Mutational analysis of a nanobody designed against a FecR domain-containing protein

Target, a FecR domain-containing protein from uncultured Desulfobacter sp.: MDKKIYLALMAMLTVLPGFTQCGARETDAPVGIVKTLSGQVWIQRGEQRMPAALEMPLMTGDALETGGDAGVGIIFKDNSPLSLGPDSKFIIREFIFEPTKEKFTLIGSVVRGTLTYLSGLINKLKPESVEFRTPSAAISVRGTHLAIEVKEDS

Starting nanobody, numbered sequentially along the chain: EVQLQASGGGLVQAGGSLRLSCAASGSGFRIIMMAWYRQSPGKERELVAKSLRRSTDYADSVKGRFTISNDAAKNTVDLQMNSLKPEDTAVYYCNAIVIYDSDRFGIGSDVWGQGTQVTVSS

Here is the predicted structure of the unmutated complex.
């Protein structure tokens, strides 16, 4: 009796939420993963809002959102780290890292809060393809790192 | 993990030629890009040439004089340096971007070789 309960629980642990969601087939390749977390951090994917978790795969179109005493660090497939400070929202607009087709793009929107970014392989291979958008400007990465602050206007 | 070994540096007179070679050793990876960088005393390291599967790119200061070529079967990249000038004097570094077979997400990794000195005398 107890072994069948454990087998059912182990089977449930092998089926991760978000990997089995219907309709994600066209963009189902991860573009990055969550590496660090503190406090309340949420991922919005389409209509779903879910708590962030370590090693959680990220997809194009995801929005990351941090609470008041929260932070998140992610790494994109091009080995570029990105961090959000408290009260932040960032949207992965476009990410393409297809070296065999020589296609490279990173476009993100900083809706509010603070973001730090260390340039990775896309910036090394095609630097003009990396762009961060704020409500007031589009920002290219110069050099090895970038820090952005966007205050929410209320 | 992957190691890069550069060779072919040395002393040469202005107007002369050198050929640098870089070999990647190890297993369990795919090479996405190989490149040559150089660093002169008091200056930042700069890209000289890079080779992807279908394209090459050169620093403006070496276009027409340097040629990068790769041999994917041997995991090597060569830099043919012609019409050398004293300002080409630098330590030359081989660089590769690789994806390890063990990486579940295919995250690229930046790998550097040891430098090789190129000295061009007038």
């Amino acid at each position: 009796m107890d072994k069948k309960i454990y087998l059912a629980l182990m089977a449930m642990l092998t089926v991760l939420p978000g990997f089995t969601q219907c309709g994600a087939r066209e963009t189902d390749a991860p573009v990055g993963i969550v590496k660090t977390l503190s406090g309340q951090v949420w991922i919005q994917r389409g209509e779903q809002r879910m708590p962030a978790a370590l090693e959680m795969p990220l997809m194009t179109g995801d929005a990351l959102e941090t609470g008041g005493d929260a932070g998140v660090g992610i790494i994109f497939k091009d080995n570029s780290p990105l961090s959000l400070g408290p009260d932040s929202k960032f949207i992965i607009r476009e990410f393409i890292f297809e070296p065999t087709k020589e296609k490279f793009t990173l476009i993100g929107s900083v809706v509010r809060g603070t973001l730090t970014y260390l340039s990775g392989l896309i910036n090394k291979l095609k630097p003009e393809s990396v762009e961060f958008r704020t409500p007031s400007a589009a920002i290219s990465v110069r050099g090895t790192h970038l820090a952005i602050e966007v205050k929410e206007d209320s | 993990e992957v190691q890069l070994q550069a060779s072919g540096g040395g002393l040469v007179q202005a107007g002369g030629s050198l050929r640098l070679s870089c070999a990647a050793s190890g297993s369990g990876f795919r090479i996405i890009m190989m490149a040559w960088y150089r660093q002169s005393p008091g200056k930042e390291r700069e890209l000289v040439a890079k080779s992807l599967r279908r394209s090459t790119d050169y620093a403006d200061s070496v276009k027409g004089r340097f040629t990068i070529s790769n041999d994917a079967a041997k995991n090597t990249v060569d830099l043919q340096m012609n019409s050398l000038k004293p300002e080409d004097t630098a330590v030359y570094y081989c660089n590769a971007i690789v994806i390890y077979d063990s990486d579940r997400f295919g995250i690229g990794s930046d790998v550097w070789g040891q430098g090789t000195q190129v000295t061009v005398s007038s």

All structures and binding changes described here are computational predictions rather than measurements.

The first mutant combines L52F in CDR2 with G108S in CDR3. Nanobody L52 rests against target E102, F104 and L125, while G108 forms a backbone-to-backbone hydrogen bond with target K77. The mutant comes out behind in the prediction, so the starting nanobody remains the parent sequence, the best design so far and the basis for the next mutant. No reliable binding pose emerges. Added bulk could disturb either site, but the two effects cannot be separated.

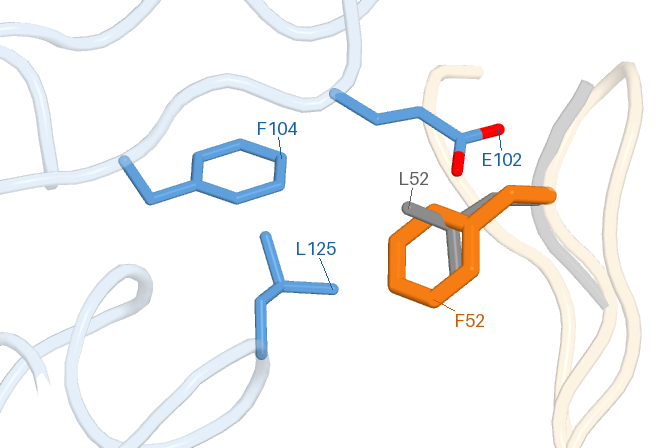
L52F is overlaid on the parent pose, with the old side chain in gray, the new one in orange and target E102, F104 and L125 in blue. Each close-up shows one of several predicted models, with close polar atoms joined by dashes; only those that persist from model to model count as bonds in the text.

I32Y changes a CDR1 residue that lies against target P99. Predicted affinity is lower than that of the parent sequence. The complex cannot be modelled with confidence, but a tyrosine ring may be too large for the space beside the proline.

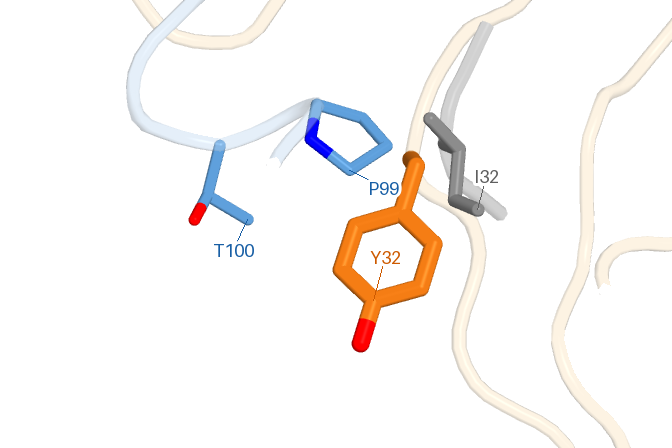
I32Y is shown with target P99 and T100.

I107V and D110G both alter CDR3. I107 contacts target I33, K77 and N79, and D110 touches target L121 while forming a salt bridge with target K124. This pair falls behind in the prediction, and its contacts are uncertain. Glycine cannot form the salt bridge and valine offers less nonpolar surface, so either mutation could contribute.

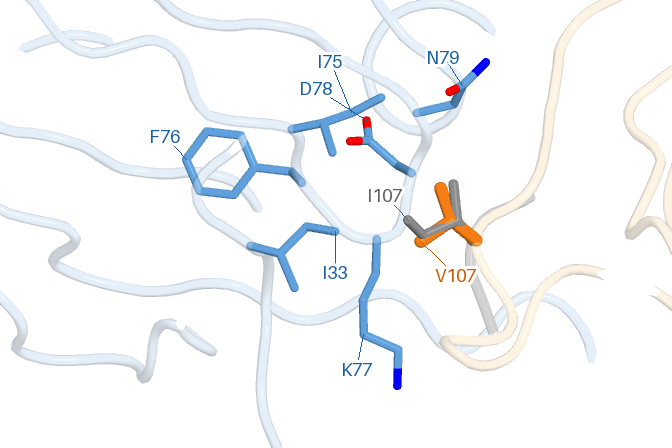
I107V is shown with target I33, I75, F76, K77, D78 and N79.

The next mutant pairs I107V with F105M. In the parent sequence, CDR3 residue F105 covers target I33 and P57, sharing the I33 contact with nanobody I107. The result is lower predicted affinity, with no dependable pose. A flexible methionine may cover this nonpolar patch less well than a ring, although the shorter side chain at 107 could also be responsible.

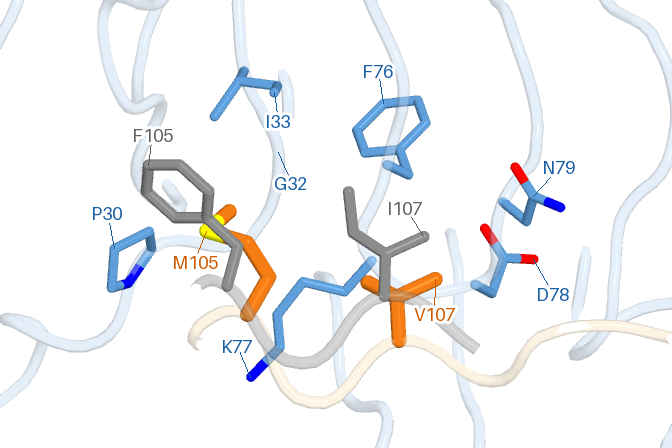
I107V and F105M are overlaid on the parent pose near target residues including P30, I33, K77 and N79.

I32L and D110K replace the isoleucine that meets target P99 and the aspartate that pairs with target K124. The mutant comes out behind in the prediction, and neither mutation is kept. How it would sit on the target is unclear. A lysine at 110 would put a positive charge beside another, plausibly turning attraction into repulsion, while the different branching of leucine at 32 may carry a cost of its own.

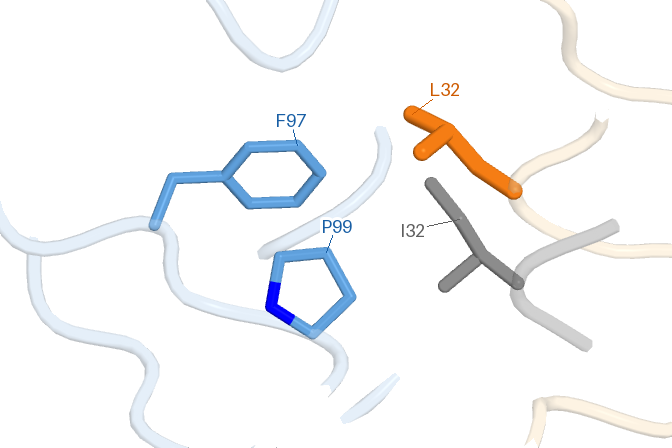
I32L is shown with target F97 and P99.

F105L alone exchanges the ring lying on target I33 and P57 for a branched aliphatic side chain. It comes out behind the parent sequence in the prediction. Its placement is unresolved, but because leucine is also nonpolar, the result suggests that this patch needs the breadth or flatness of an aromatic ring.

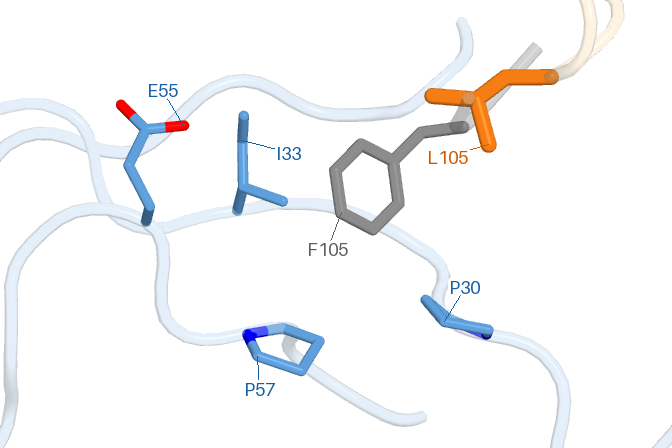
F105L is shown with target P30, I33, E55 and P57.

I97L modifies a CDR3 side chain that nestles against L121 and L125 on a target helix. Predicted affinity is lower, and the model settles on no trustworthy arrangement of the two chains. Leucine and isoleucine have the same size and similar hydrophobicity, so shape is the likely cause. Isoleucine branches next to the backbone, which may fit the two target leucines better or help to hold the base of the loop in an extended conformation.

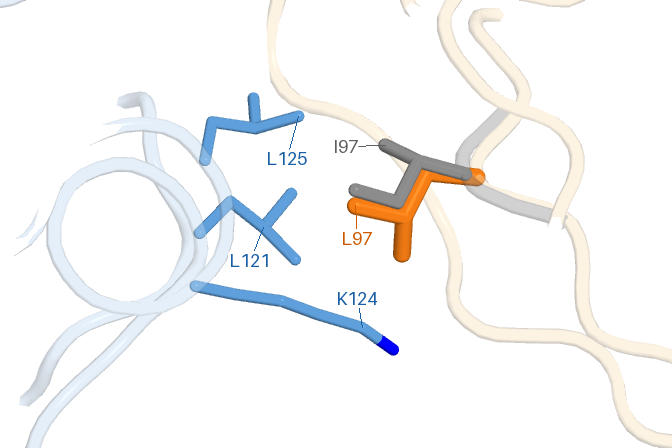
I97L is overlaid on the parent pose with target L121, K124 and L125.

G106H and S109W introduce rings at two CDR3 positions. G106 only grazes target K77, and S109 makes marginal contact with target N79 and L121. This mutant comes out ahead in the prediction and becomes the parent sequence. W109 now lies against target N79, whereas H106 still only brushes target K77. Elsewhere, nanobody D110 adds close packing to its salt bridge with target K124, and framework residue Y37 loses its contact with that lysine. The broad tryptophan ring is a plausible source of the gain, but replacing a glycine may also stiffen the loop, and neither mutation is tested alone.

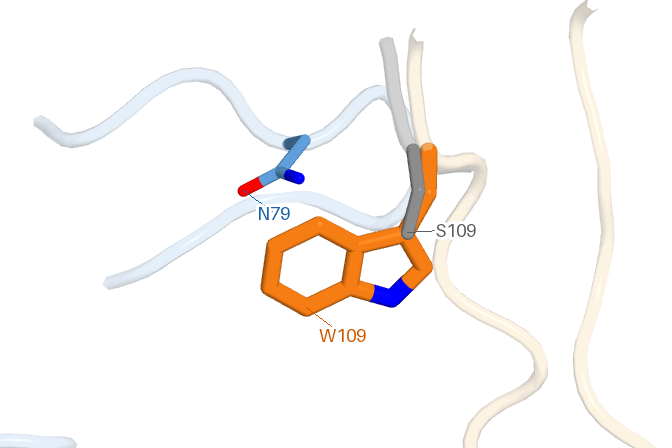
S109W is shown with target N79.

S55M in CDR2 is combined with G108A in CDR3. S55 hydrogen-bonds to target E102, and the backbone of G108 now bonds to both K77 and N79 of the target. Predicted affinity is essentially unchanged, so the parent sequence stays as it is. A108 preserves both backbone bonds and adds a contact with target F97. M55 gives up the hydrogen bond and only skims target T100, while nanobody L52 loses its contact with target E102. A gain at one site may be cancelling a loss at the other.

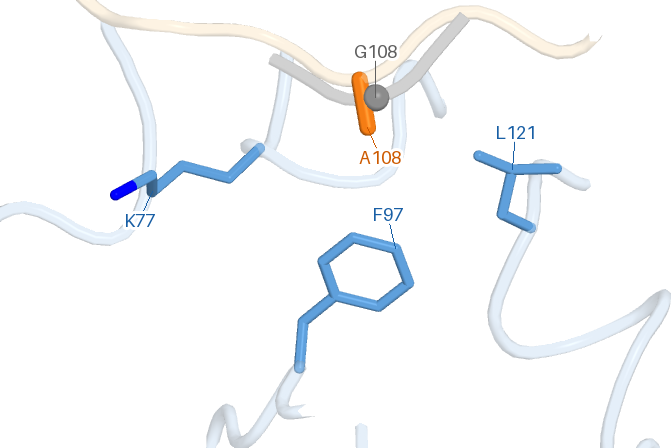
G108A is shown with target K77, F97 and L121.

S55R and I97V affect the serine bonded to target E102 and the isoleucine lying on target L121 and L125. The mutant comes out far behind in the prediction, with a pose too uncertain to interpret. Although arginine complements glutamate in charge, it may be too long for a site where a small hydroxyl makes the bond. Valine keeps the branching of isoleucine but is one carbon smaller, which could leave a gap against the helix. The loss cannot be assigned to either mutation.

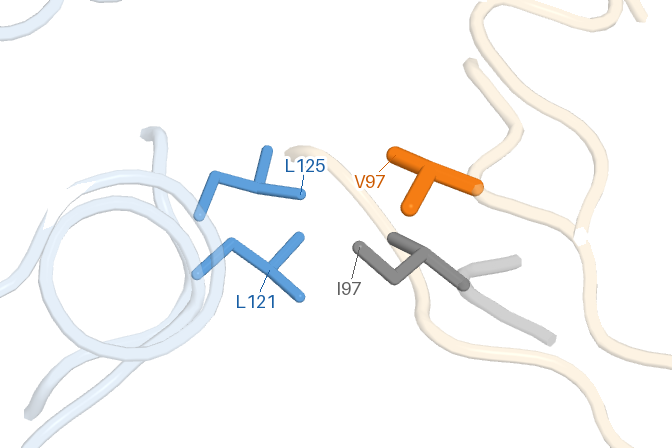
I97V is shown with target L121 and L125.

I32H with S55T changes the nanobody residues that meet target P99 and E102, respectively. Predicted affinity is much lower than that of the parent sequence, and the new contacts cannot be determined. Histidine brings a polar ring to a nonpolar contact and may fit poorly, as suggested for tyrosine. Threonine retains a hydroxyl, but its extra methyl group could crowd the site or turn that hydroxyl away from the glutamate.

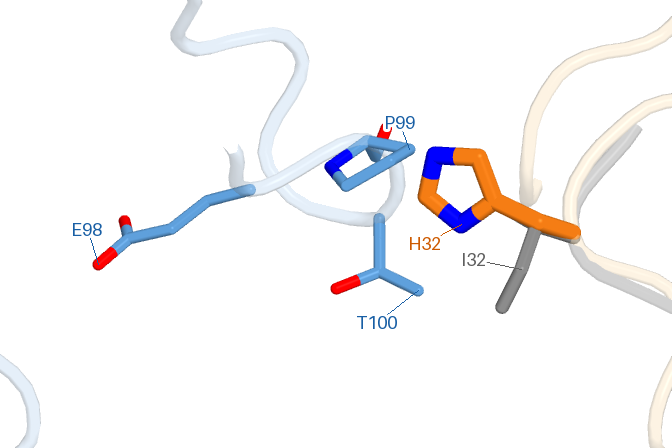
I32H is overlaid on the parent pose with target E98, P99 and T100.

G108A on its own adds a methyl group to the residue whose backbone bonds to target K77 and N79. Predicted affinity is higher, and the mutation joins the parent sequence. Both hydrogen bonds persist and the methyl reaches target F97, probably filling a small nonpolar space. Nanobody W109 no longer rests on target N79, so that contact appears dispensable. Because the same mutation gives no net gain alongside S55M, the comparison indicates that methionine at 55 is costly, most likely through the lost bond to target E102.

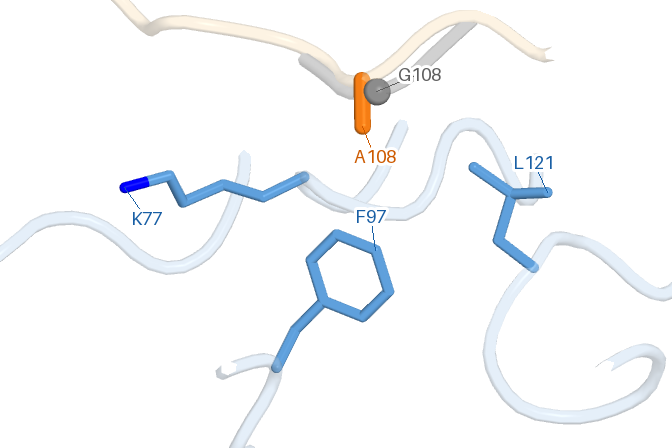
G108A is shown beside target K77, F97 and L121.

L52M and I107P are introduced together. In the current parent sequence, L52 touches target E102, and I107 lies along target K77 and N79. The prediction puts this mutant far behind, and the nanobody shifts on the target. M52 and nanobody M33 settle against target L125, and nanobody K50 bonds to the backbone of target K124 and L125. However, P107 scarcely reaches target K77, and nanobody S55, F105 and A108 lose their respective interactions with target E102, P57 and the K77 backbone. Proline restricts backbone geometry and may bend CDR3 out of register, although a contribution from L52M cannot be excluded.

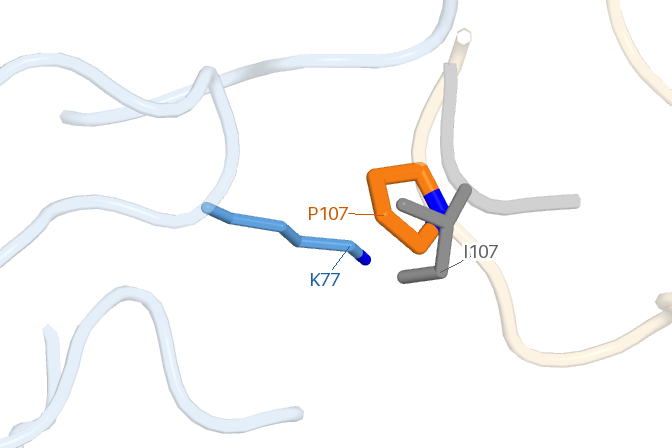
I107P is shown with target K77, with the parent nanobody overlaid on the mutant pose.

I31T in CDR1 and R104P in CDR3 lie at the margin of the interface. I31 has no consistent contact with the target, and R104 only brushes target E55. The pair comes out ahead in the prediction, and both mutations are carried forward. Neither T31 nor P104 touches the target in any stable way, so the contacts do not explain the gain. One possibility is that proline at this point in CDR3 favors the bound shape of the loop.

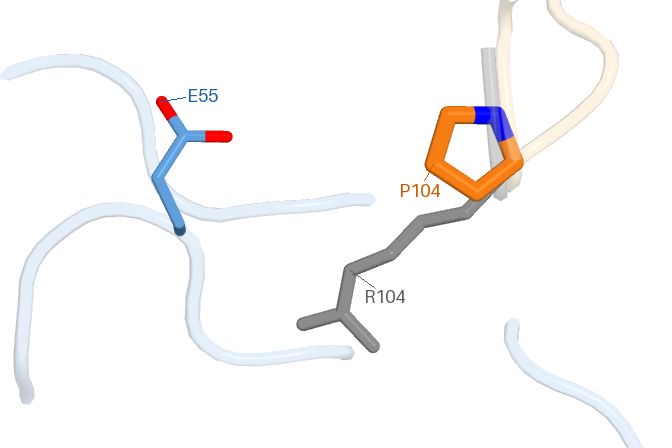
R104P is shown with target E55.

I32V and F105W make one side chain smaller and another larger. I32 lies against target P99, and F105 at this stage spans target P30, I33 and P57. Predicted affinity is higher, making this mutant the new parent sequence. V32 and W105 keep the same partners as the residues they replace. The larger ring may cover the nonpolar patch more fully, in keeping with the loss seen for leucine at 105, while valine preserves a compact, beta-branched shape at 32. Their separate contributions are unknown.

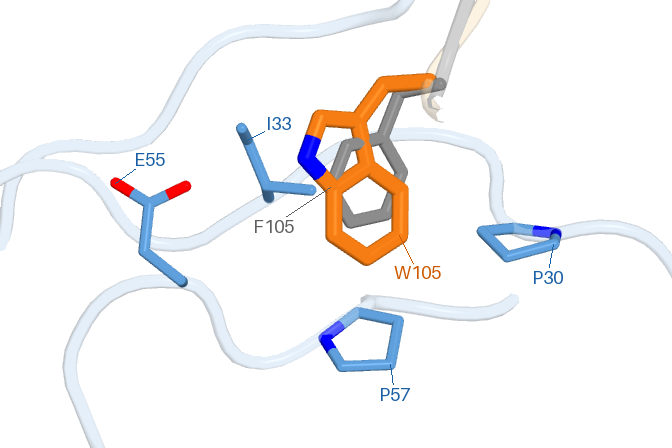
F105W is shown with target P30, I33, E55 and P57.

This last mutant is the best design overall. It carries I31T, I32V, R104P, F105W, G106H, G108A and S109W, its interface is modelled with confidence, and its predicted affinity is far higher than that of the starting nanobody.

Final nanobody: EVQLQASGGGLVQAGGSLRLSCAASGSGFRTVMMAWYRQSPGKERELVAKSLRRSTDYADSVKGRFTISNDAAKNTVDLQMNSLKPEDTAVYYCNAIVIYDSDPWHIAWDVWGQGTQVTVSS

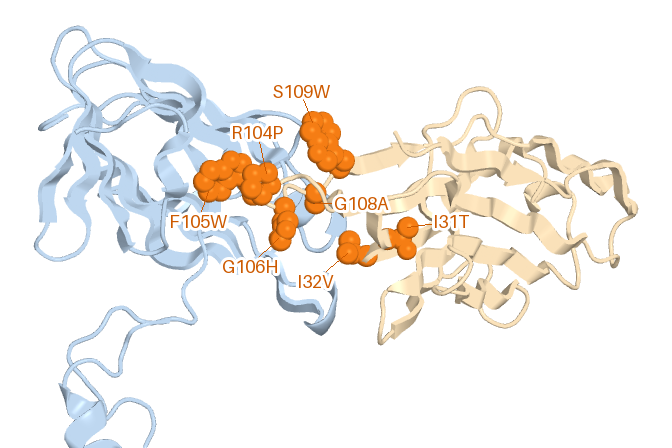
The final complex is shown with the target in pale blue, the nanobody in pale orange and the side chains that differ from the start as orange spheres.

For this target, the predictions favor an interface carried mainly by CDR3. Position 105 suits a broad aromatic ring over target P30, I33 and P57, and position 97 an isoleucine against target L121 and L125. Alanine at 108 reaches target F97 while keeping the backbone bonds to target K77 and N79, with isoleucine beside it at 107. Aspartate at 110 and asparagine at 95, which is never varied, provide polar partners for target K124. Outside CDR3, the predictions favor a compact nonpolar residue at 32 against target P99, and leucine at 52 and serine at 55 against target E102. They disfavor leucine at 97 or 105, tyrosine at 32 and methionine at 55. On the less certain evidence of paired mutations, they also argue against removing or reversing the charge at 110 and against valine or proline at 107.